The target is an archaeal transcriptional regulator of the ArsR family.

Target sequence: MRDLVSTFGRSPRVLVLDFLLNNSTIDYCKSDIAARTGISRATLELFWNELIKTNIITRTRKIGRAEMYKLNKELPLVQKLMKLTNKKGDKK

Starting nanobody (VHH) sequence: QVQLQESGGGLVQPGGSLRLSCAASGLTISYSLMSWYRQAPGKERELVATTNSSGSKTQYADSVKGRFTISRDNAKNTVSLQMNSLKPEDTAVYYCNLLKFTEIGLREYWGQGTQVTVSS

In silico complex, binder last:
């Protein structure tokens, strides 16, 4: 799978989507997504609701107070990204 | 306001050539995926060609490989589709498509389309 950064540039939104595309089989809470992408919680908050409203991520379950989310692989836009930005050697 | 404007469509005989152009305004096409789609009457819109931000990687539908060439000129803010050896089956409305991350997130933009008609 090709790195989204090389296509779309380096930005917090691209880093988060790149992470989710490469880790699409399990869910994560918001804190995990921030930690694993290396962006601050404050930065993630700037566009978090946008990811939900556009249906790019979907809520899967709640563990205690933590809401878990994963990439919506049924969304045509996400499927288009996966096809068009193939990245070699997904090791995650 | 972001706009994609296609041009270069028209009527052509089988075996002929056309060059479609798509000019973007309201944003730069640098760091974007650009594609051409087409839709024939009664059919679903289908991907024809796509190119990454530098133009170094391209993909084509099997039905157009070897006949169509996508190219982009980031400095002129345009993407083009050279269509050679045209067939009646290529008759469709052709749409320019841009996929890019903006300040408001991942955005997809479409042009209004340009008609290509291949008939004898």

All structures and outcomes described here are computed predictions, and none has been measured.

The first mutant changes Asn52 to Arg in the nanobody's CDR2 (residues are numbered sequentially along each chain). The asparagine has no consistent contact with the target. The mutation is predicted to strengthen binding, and this design becomes the incumbent, the best so far and the base for further mutation. Arg52 rests against target Thr7 and forms a salt bridge with target Asp90, although binder Thr50 loses contact with target Leu84. The longer side chain probably spans a gap that asparagine cannot.

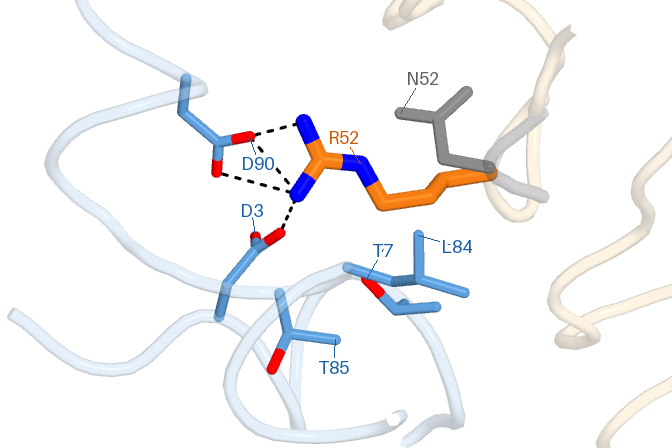
Asn52 to Arg, with the old side chain in gray, the new one in orange, and target residues including Thr7 and Asp90 in blue. In every panel, a dashed line is a polar contact in that particular model; the text follows the consensus of the predictions, so the two can differ.

Two CDR1 mutations come together next, Tyr31 to Lys and Ser32 to Ile. The tyrosine lies against target Phe8 and Gly9, while the serine only grazes target Thr7 and Phe8. The pair is computed to be strongly unfavorable and is discarded. The mutant cannot be placed reliably on the target, so there are no new contacts to interpret, and either mutation could be responsible.

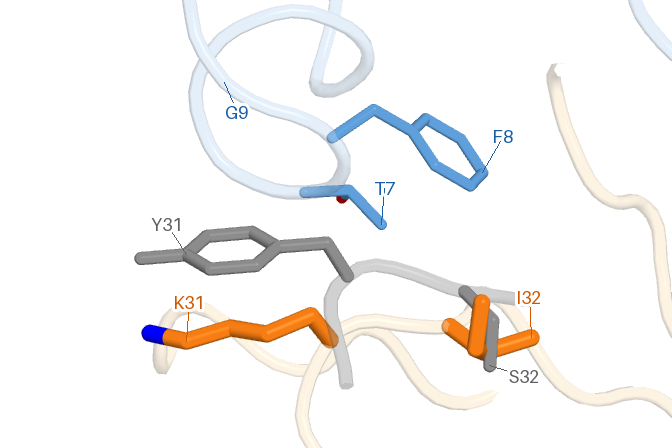
Tyr31 to Lys and Ser32 to Ile, beside target Thr7, Phe8 and Gly9.

In CDR3, Leu106 to Phe replaces a side chain that sits against target Leu77 and Leu81. This mutant is a poorer predicted binder than the incumbent, so leucine stays. The ring keeps both contacts and adds target Phe8 and Leu17, while binder Arg52 trades its salt bridge for contacts with target Thr85. The extra bulk may shift how the nanobody sits: touching more residues need not mean fitting better.

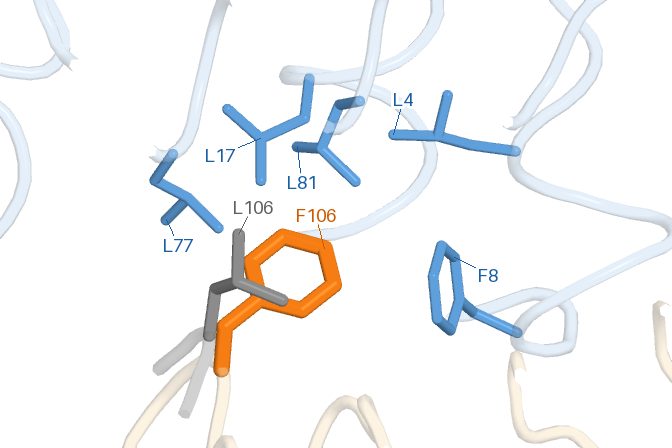
Leu106 to Phe among target Phe8, Leu17, Leu77 and Leu81.

Phe101 to Lys alters a CDR3 residue nestled among target Phe8, Arg13, Val14 and Leu17. It is predicted to weaken binding greatly and is dropped. No dependable model of the complex emerges. A likely explanation is that lysine removes the ring from a largely hydrophobic patch and brings a positive charge close to the target's arginine.

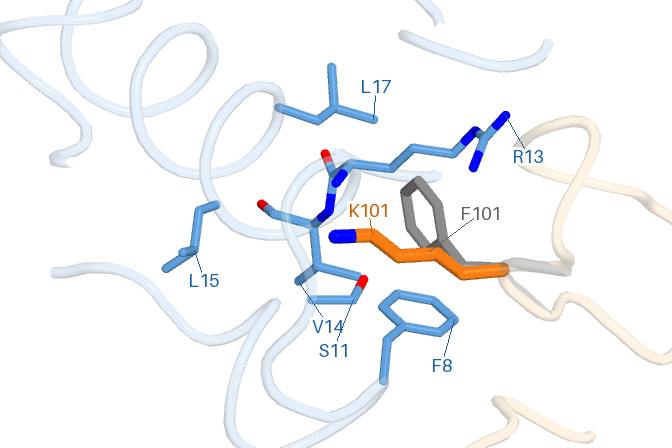
Phe101 to Lys, overlaid on the incumbent's pose, with target Phe8, Arg13, Val14 and Leu17.

Further along CDR3, Ile104 to Tyr changes a residue that only brushes target Arg13 and Glu50. The mutation is computed to be neutral, and the incumbent stands. Tyrosine makes just a glancing contact with that glutamate, which suggests that this side chain contributes little. Elsewhere, a new backbone hydrogen bond between binder Ser32 and target Thr7 brings no evident benefit.

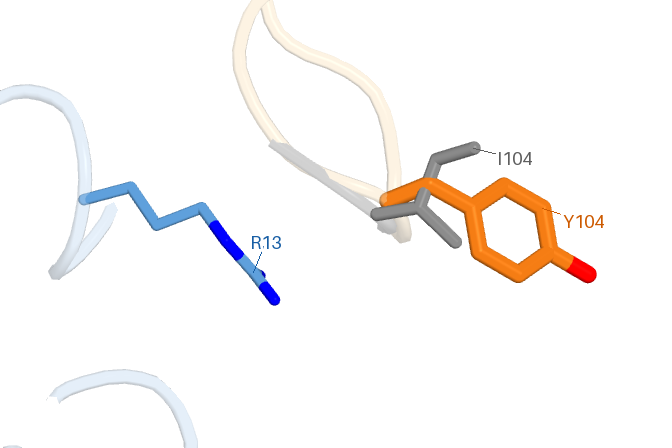
Ile104 to Tyr near target Arg13.

Lys57 to Tyr, in CDR2, replaces a residue that forms a salt bridge with target Asp90. Predicted binding is about the same, and the mutant is not adopted. The tyrosine leans on target Lys91, and binder Arg52 gains contacts with target Leu84 and Thr85. These may offset the lost bridge, or the bridge may be worth little, as is common for charge pairs exposed to water.

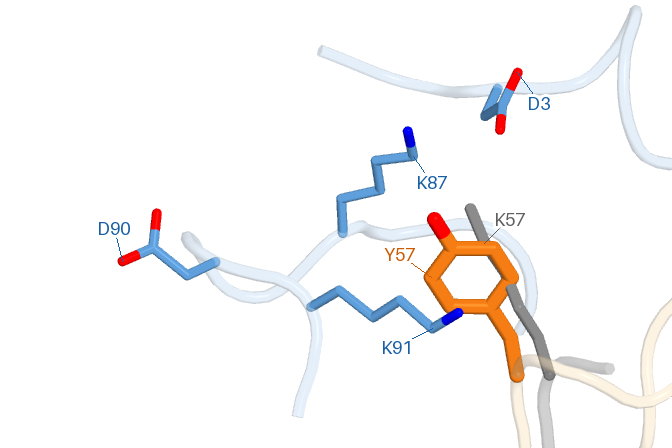
Lys57 to Tyr, with target Lys87, Asp90 and Lys91.

Arg52 to Lys revisits the CDR2 residue that touches target Thr7 and pairs with target Asp90. The mutant is an equivalent predicted binder, so arginine remains. Lysine preserves both interactions and adds a hydrogen bond to the backbone of target Leu84. Either long, positively charged side chain seems able to do the job.

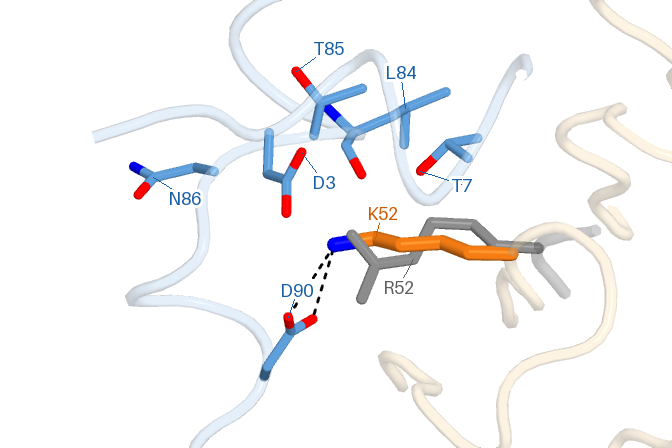
Arg52 to Lys, with target Thr7, Leu84 and Asp90.

Glu108 to Tyr changes a CDR3 residue that touches target Leu77 and makes a salt bridge with target Lys80. The result is a far poorer predicted binder, and the glutamate is retained. Tyrosine lies along the same lysine and hydrogen bonds to it, but its neutral hydroxyl apparently cannot substitute for a negative charge. Compared with binder position 57, this suggests that salt bridges can differ widely in value.

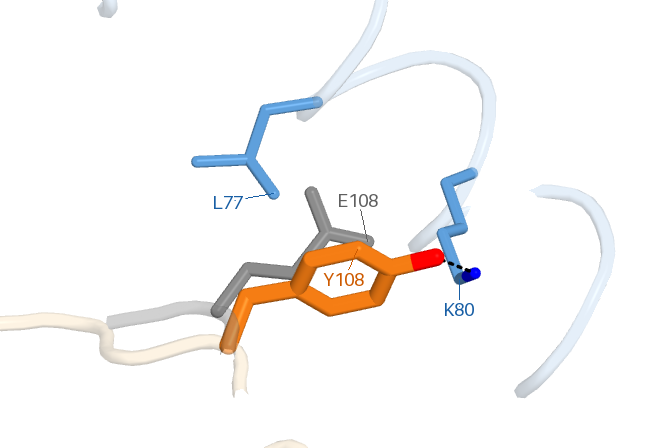
Glu108 to Tyr opposite target Leu77 and Lys80.

The next mutant combines Leu33 to Ile in CDR1 with Lys57 to Tyr in CDR2. The leucine contacts target Thr7, Phe8 and Leu84, and the lysine pairs with target Asp90. The combination is computed to be favorable, and both mutations join Arg52 in the new incumbent.

Ile33 touches the same residues as leucine, while Tyr57 finds no stable partner. Binder Thr50 regains target Leu84, binder Arg52 exchanges its salt bridge for a hydrogen bond to the backbone of target Thr85, and binder Leu106 loses target Leu81. Since Lys57 to Tyr alone is neutral, the gain probably depends on Ile33, whose branching nearer the backbone may fit this surface better. A joint effect remains possible.

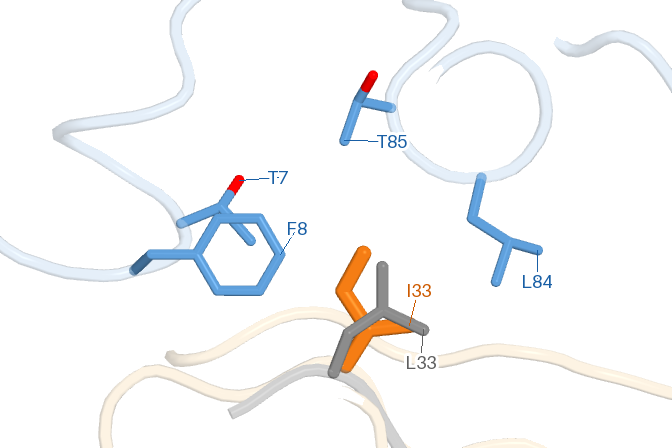
Leu33 to Ile, with target Thr7, Phe8, Leu84 and Thr85.

Ser53 to Gly removes a CDR2 side chain that touches target Thr7 and hydrogen bonds to its backbone. Predicted binding hardly changes, and the incumbent keeps its serine. Glycine only skims target Ser6 and Thr7, so the hydrogen bond seems dispensable, perhaps because water can replace it.

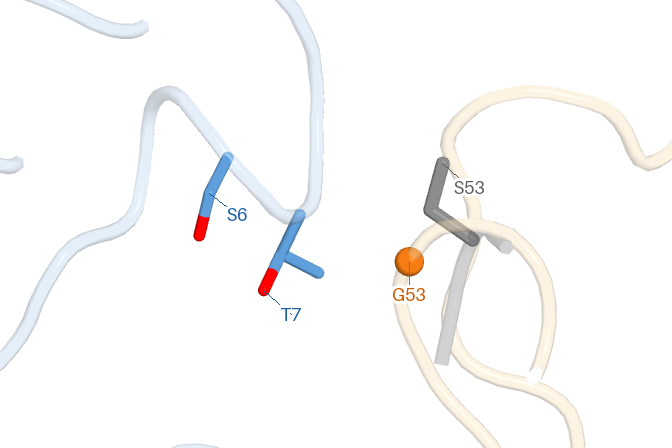
Ser53 to Gly beside target Ser6 and Thr7.

Back in CDR1, Tyr31 to Asn replaces the ring lying on target Phe8 and Gly9. This is computed to be neutral and is not carried forward. Asparagine holds on to target Phe8 alone. The ring thus appears unnecessary, hinting that the earlier CDR1 double mutant suffers from introducing Lys31, Ile32 or both, more than from losing tyrosine.

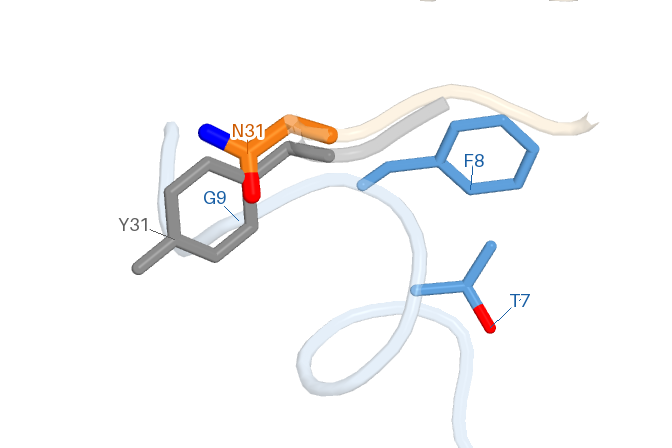
Tyr31 to Asn, with target Thr7, Phe8 and Gly9.

Arg52 to Asn restores the starting residue. In the current incumbent, the arginine lies against target Thr7 and Thr85 and hydrogen bonds to the target backbone at Leu84 and Thr85. The reversion is predicted to weaken binding and is rejected. Asparagine scarcely reaches target Thr7, and a new contact between binder Tyr57 and target Lys87 does not compensate. Arginine seems useful even without its salt bridge, probably for its reach and hydrogen bonding.

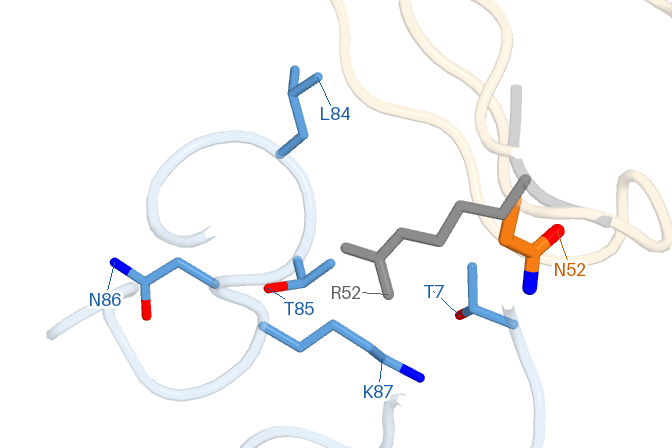
Arg52 to Asn, with target Thr7, Leu84, Thr85 and Lys87.

Phe101 to Trp and Glu108 to Asp are made together in CDR3. The phenylalanine contacts target Phe8, Arg13, Val14 and Leu17, and the glutamate pairs with target Lys80. The mutant is a poorer predicted binder, and neither mutation is kept. Tryptophan retains the ring's partners and adds target Leu51, while aspartate preserves the salt bridge. These contacts do not explain the decline, and the two mutations' effects cannot be separated.

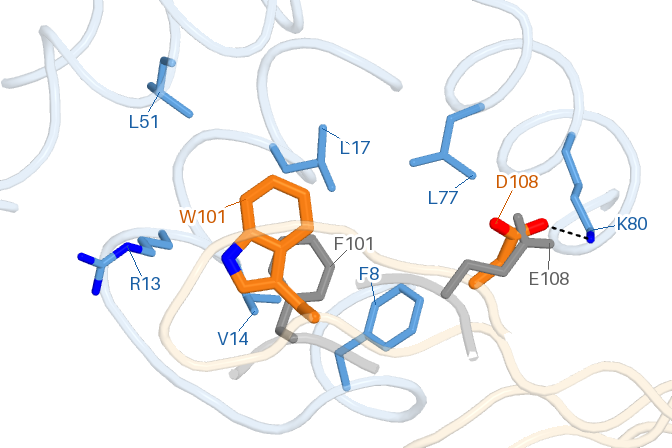
Phe101 to Trp and Glu108 to Asp, with target Phe8, Arg13, Leu51 and Lys80.

Gly105 to Lys adds a side chain where CDR3 makes only faint contact with target Arg13 and Glu50. It is computed to be highly unfavorable, leaving the incumbent in place. The lysine does form a salt bridge with the glutamate. That may not repay the cost of stripping water from its charge and placing it near the target's arginine.

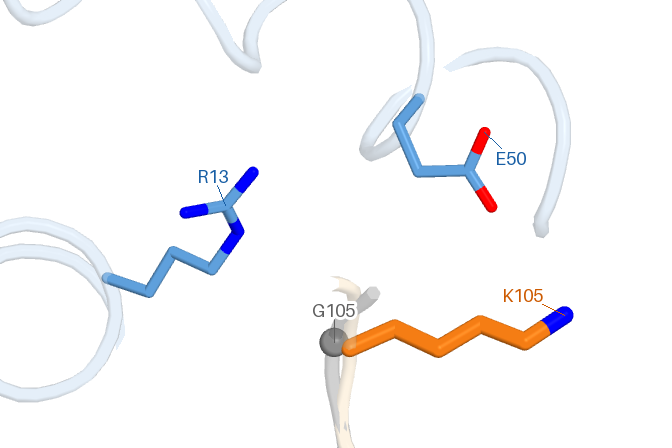
Gly105 to Lys near target Arg13 and Glu50.

Another CDR3 mutant pairs Glu103 to Asn with Leu106 to Phe. The glutamate's backbone hydrogen bonds to target Arg13, and the leucine now touches target Leu77. Together the mutations are predicted to weaken binding, and both are set aside. Asn103 loses the hydrogen bond, while Phe106 meets target Phe8, Leu77 and Leu81. The result agrees with the earlier Phe106 mutant, though Asn103 may also contribute.

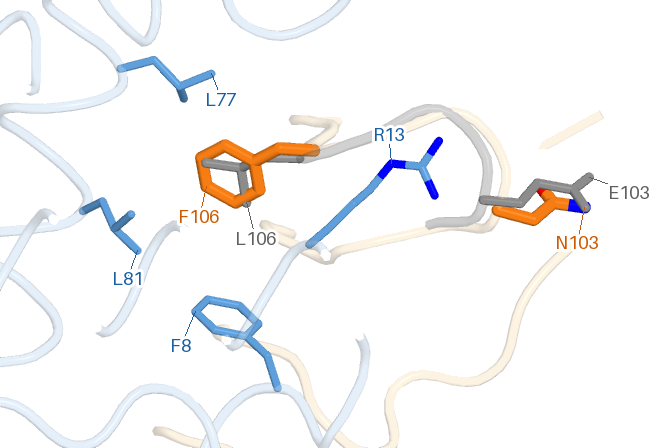
Glu103 to Asn and Leu106 to Phe, with target Phe8, Arg13, Leu77 and Leu81.

Arg52 to Gly removes the CDR2 side chain that reaches target Thr7, Leu84 and Thr85. The mutation is computed to be unfavorable, so arginine stays. Glycine makes no lasting contact, although binder Tyr57 picks up a hydrogen bond to the backbone of target Leu84. As with asparagine, insufficient reach is the likely cause.

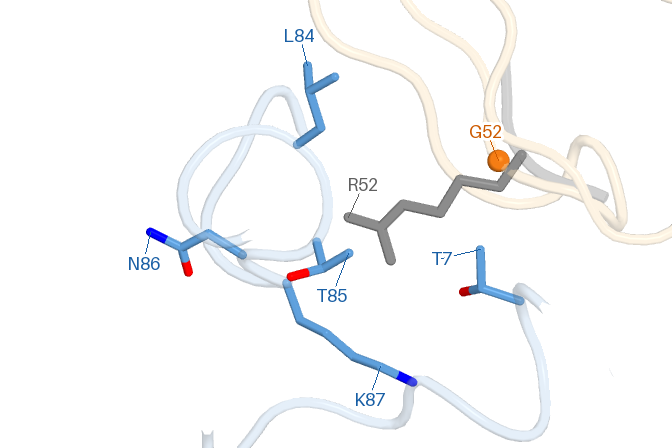
Arg52 to Gly, with target Thr7, Leu84 and Thr85.

Ile33 to Val trims one carbon from the CDR1 side chain that meets target Thr7, Phe8 and Leu84. This gives a poorer predicted binder, and isoleucine is retained. Valine keeps the two hydrophobic partners but loses the threonine. With leucine also ranking below isoleucine, this spot seems sensitive to both size and shape.

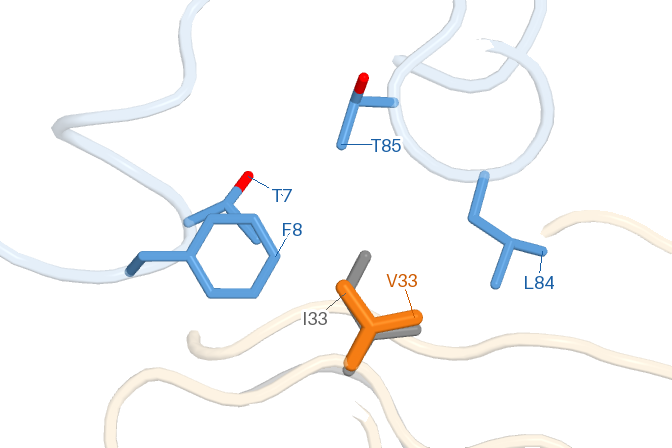
Ile33 to Val among target Thr7, Phe8 and Leu84.

Gly105 to Leu returns to the CDR3 glycine that lightly touches target Arg13 and Glu50. The mutation is predicted to strengthen binding, and the mutant becomes the incumbent. Leucine settles against target Arg13, Glu50, Leu51 and Ile56. Binder Ile104 now touches target Glu50 and hydrogen bonds through its backbone to target Arg13, and binder Leu106 regains target Leu81. Glycine apparently leaves a partly hydrophobic space empty, one that suits leucine much better than lysine.

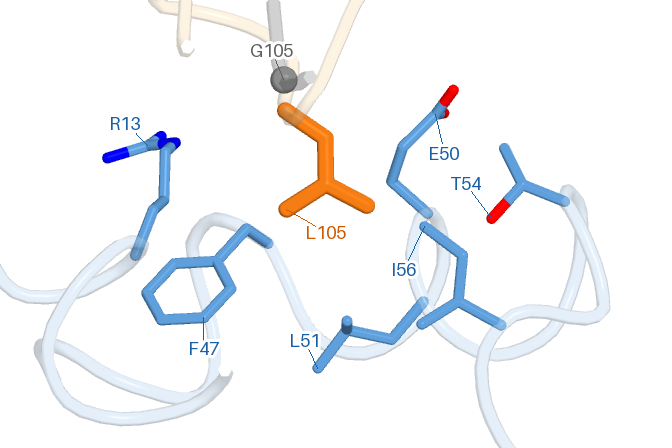
Gly105 to Leu, with target Arg13, Glu50, Leu51 and Ile56.

This is the best design overall and a far better predicted binder than the starting nanobody, with a confidently modelled interface. It carries Leu33 to Ile, Asn52 to Arg, Lys57 to Tyr and Gly105 to Leu.

Final sequence: QVQLQESGGGLVQPGGSLRLSCAASGLTISYSIMSWYRQAPGKERELVATTRSSGSYTQYADSVKGRFTISRDNAKNTVSLQMNSLKPEDTAVYYCNLLKFTEILLREYWGQGTQVTVSS

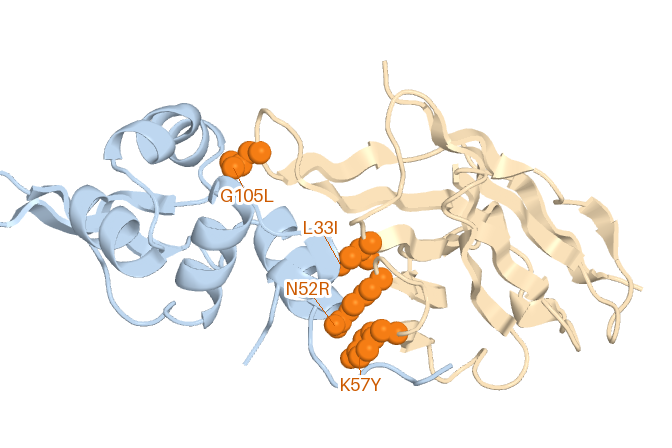
The final complex, with the target in pale blue, the nanobody in pale orange and the mutated side chains as orange spheres.

Against this target, the predictions favor closely fitted hydrophobic side chains. Binder Phe101 covers target Phe8, Arg13, Val14 and Leu17, and binder Ile33 fits against target Thr7, Phe8 and Leu84. Binder Leu105 reaches target Leu51 and Ile56, while binder Leu99 and Leu106 together cover target Leu77 and Leu81.

They also favor two polar features in the binder. One is Glu108, whose negative charge faces target Lys80. The other is a long, positive hydrogen bond donor at position 52, arginine or possibly lysine, that reaches the target backbone around Leu84. Binder positions 31, 53, 57 and 104 each tolerate the single mutation tried there.

The predictions argue against lysine at binder positions 101 and 105, tyrosine in place of the acid at 108, shorter side chains at 33 and 52, and phenylalanine at 106. An added contact or salt bridge is not enough by itself: the favored side chains appear to match their surroundings in size, shape and polarity.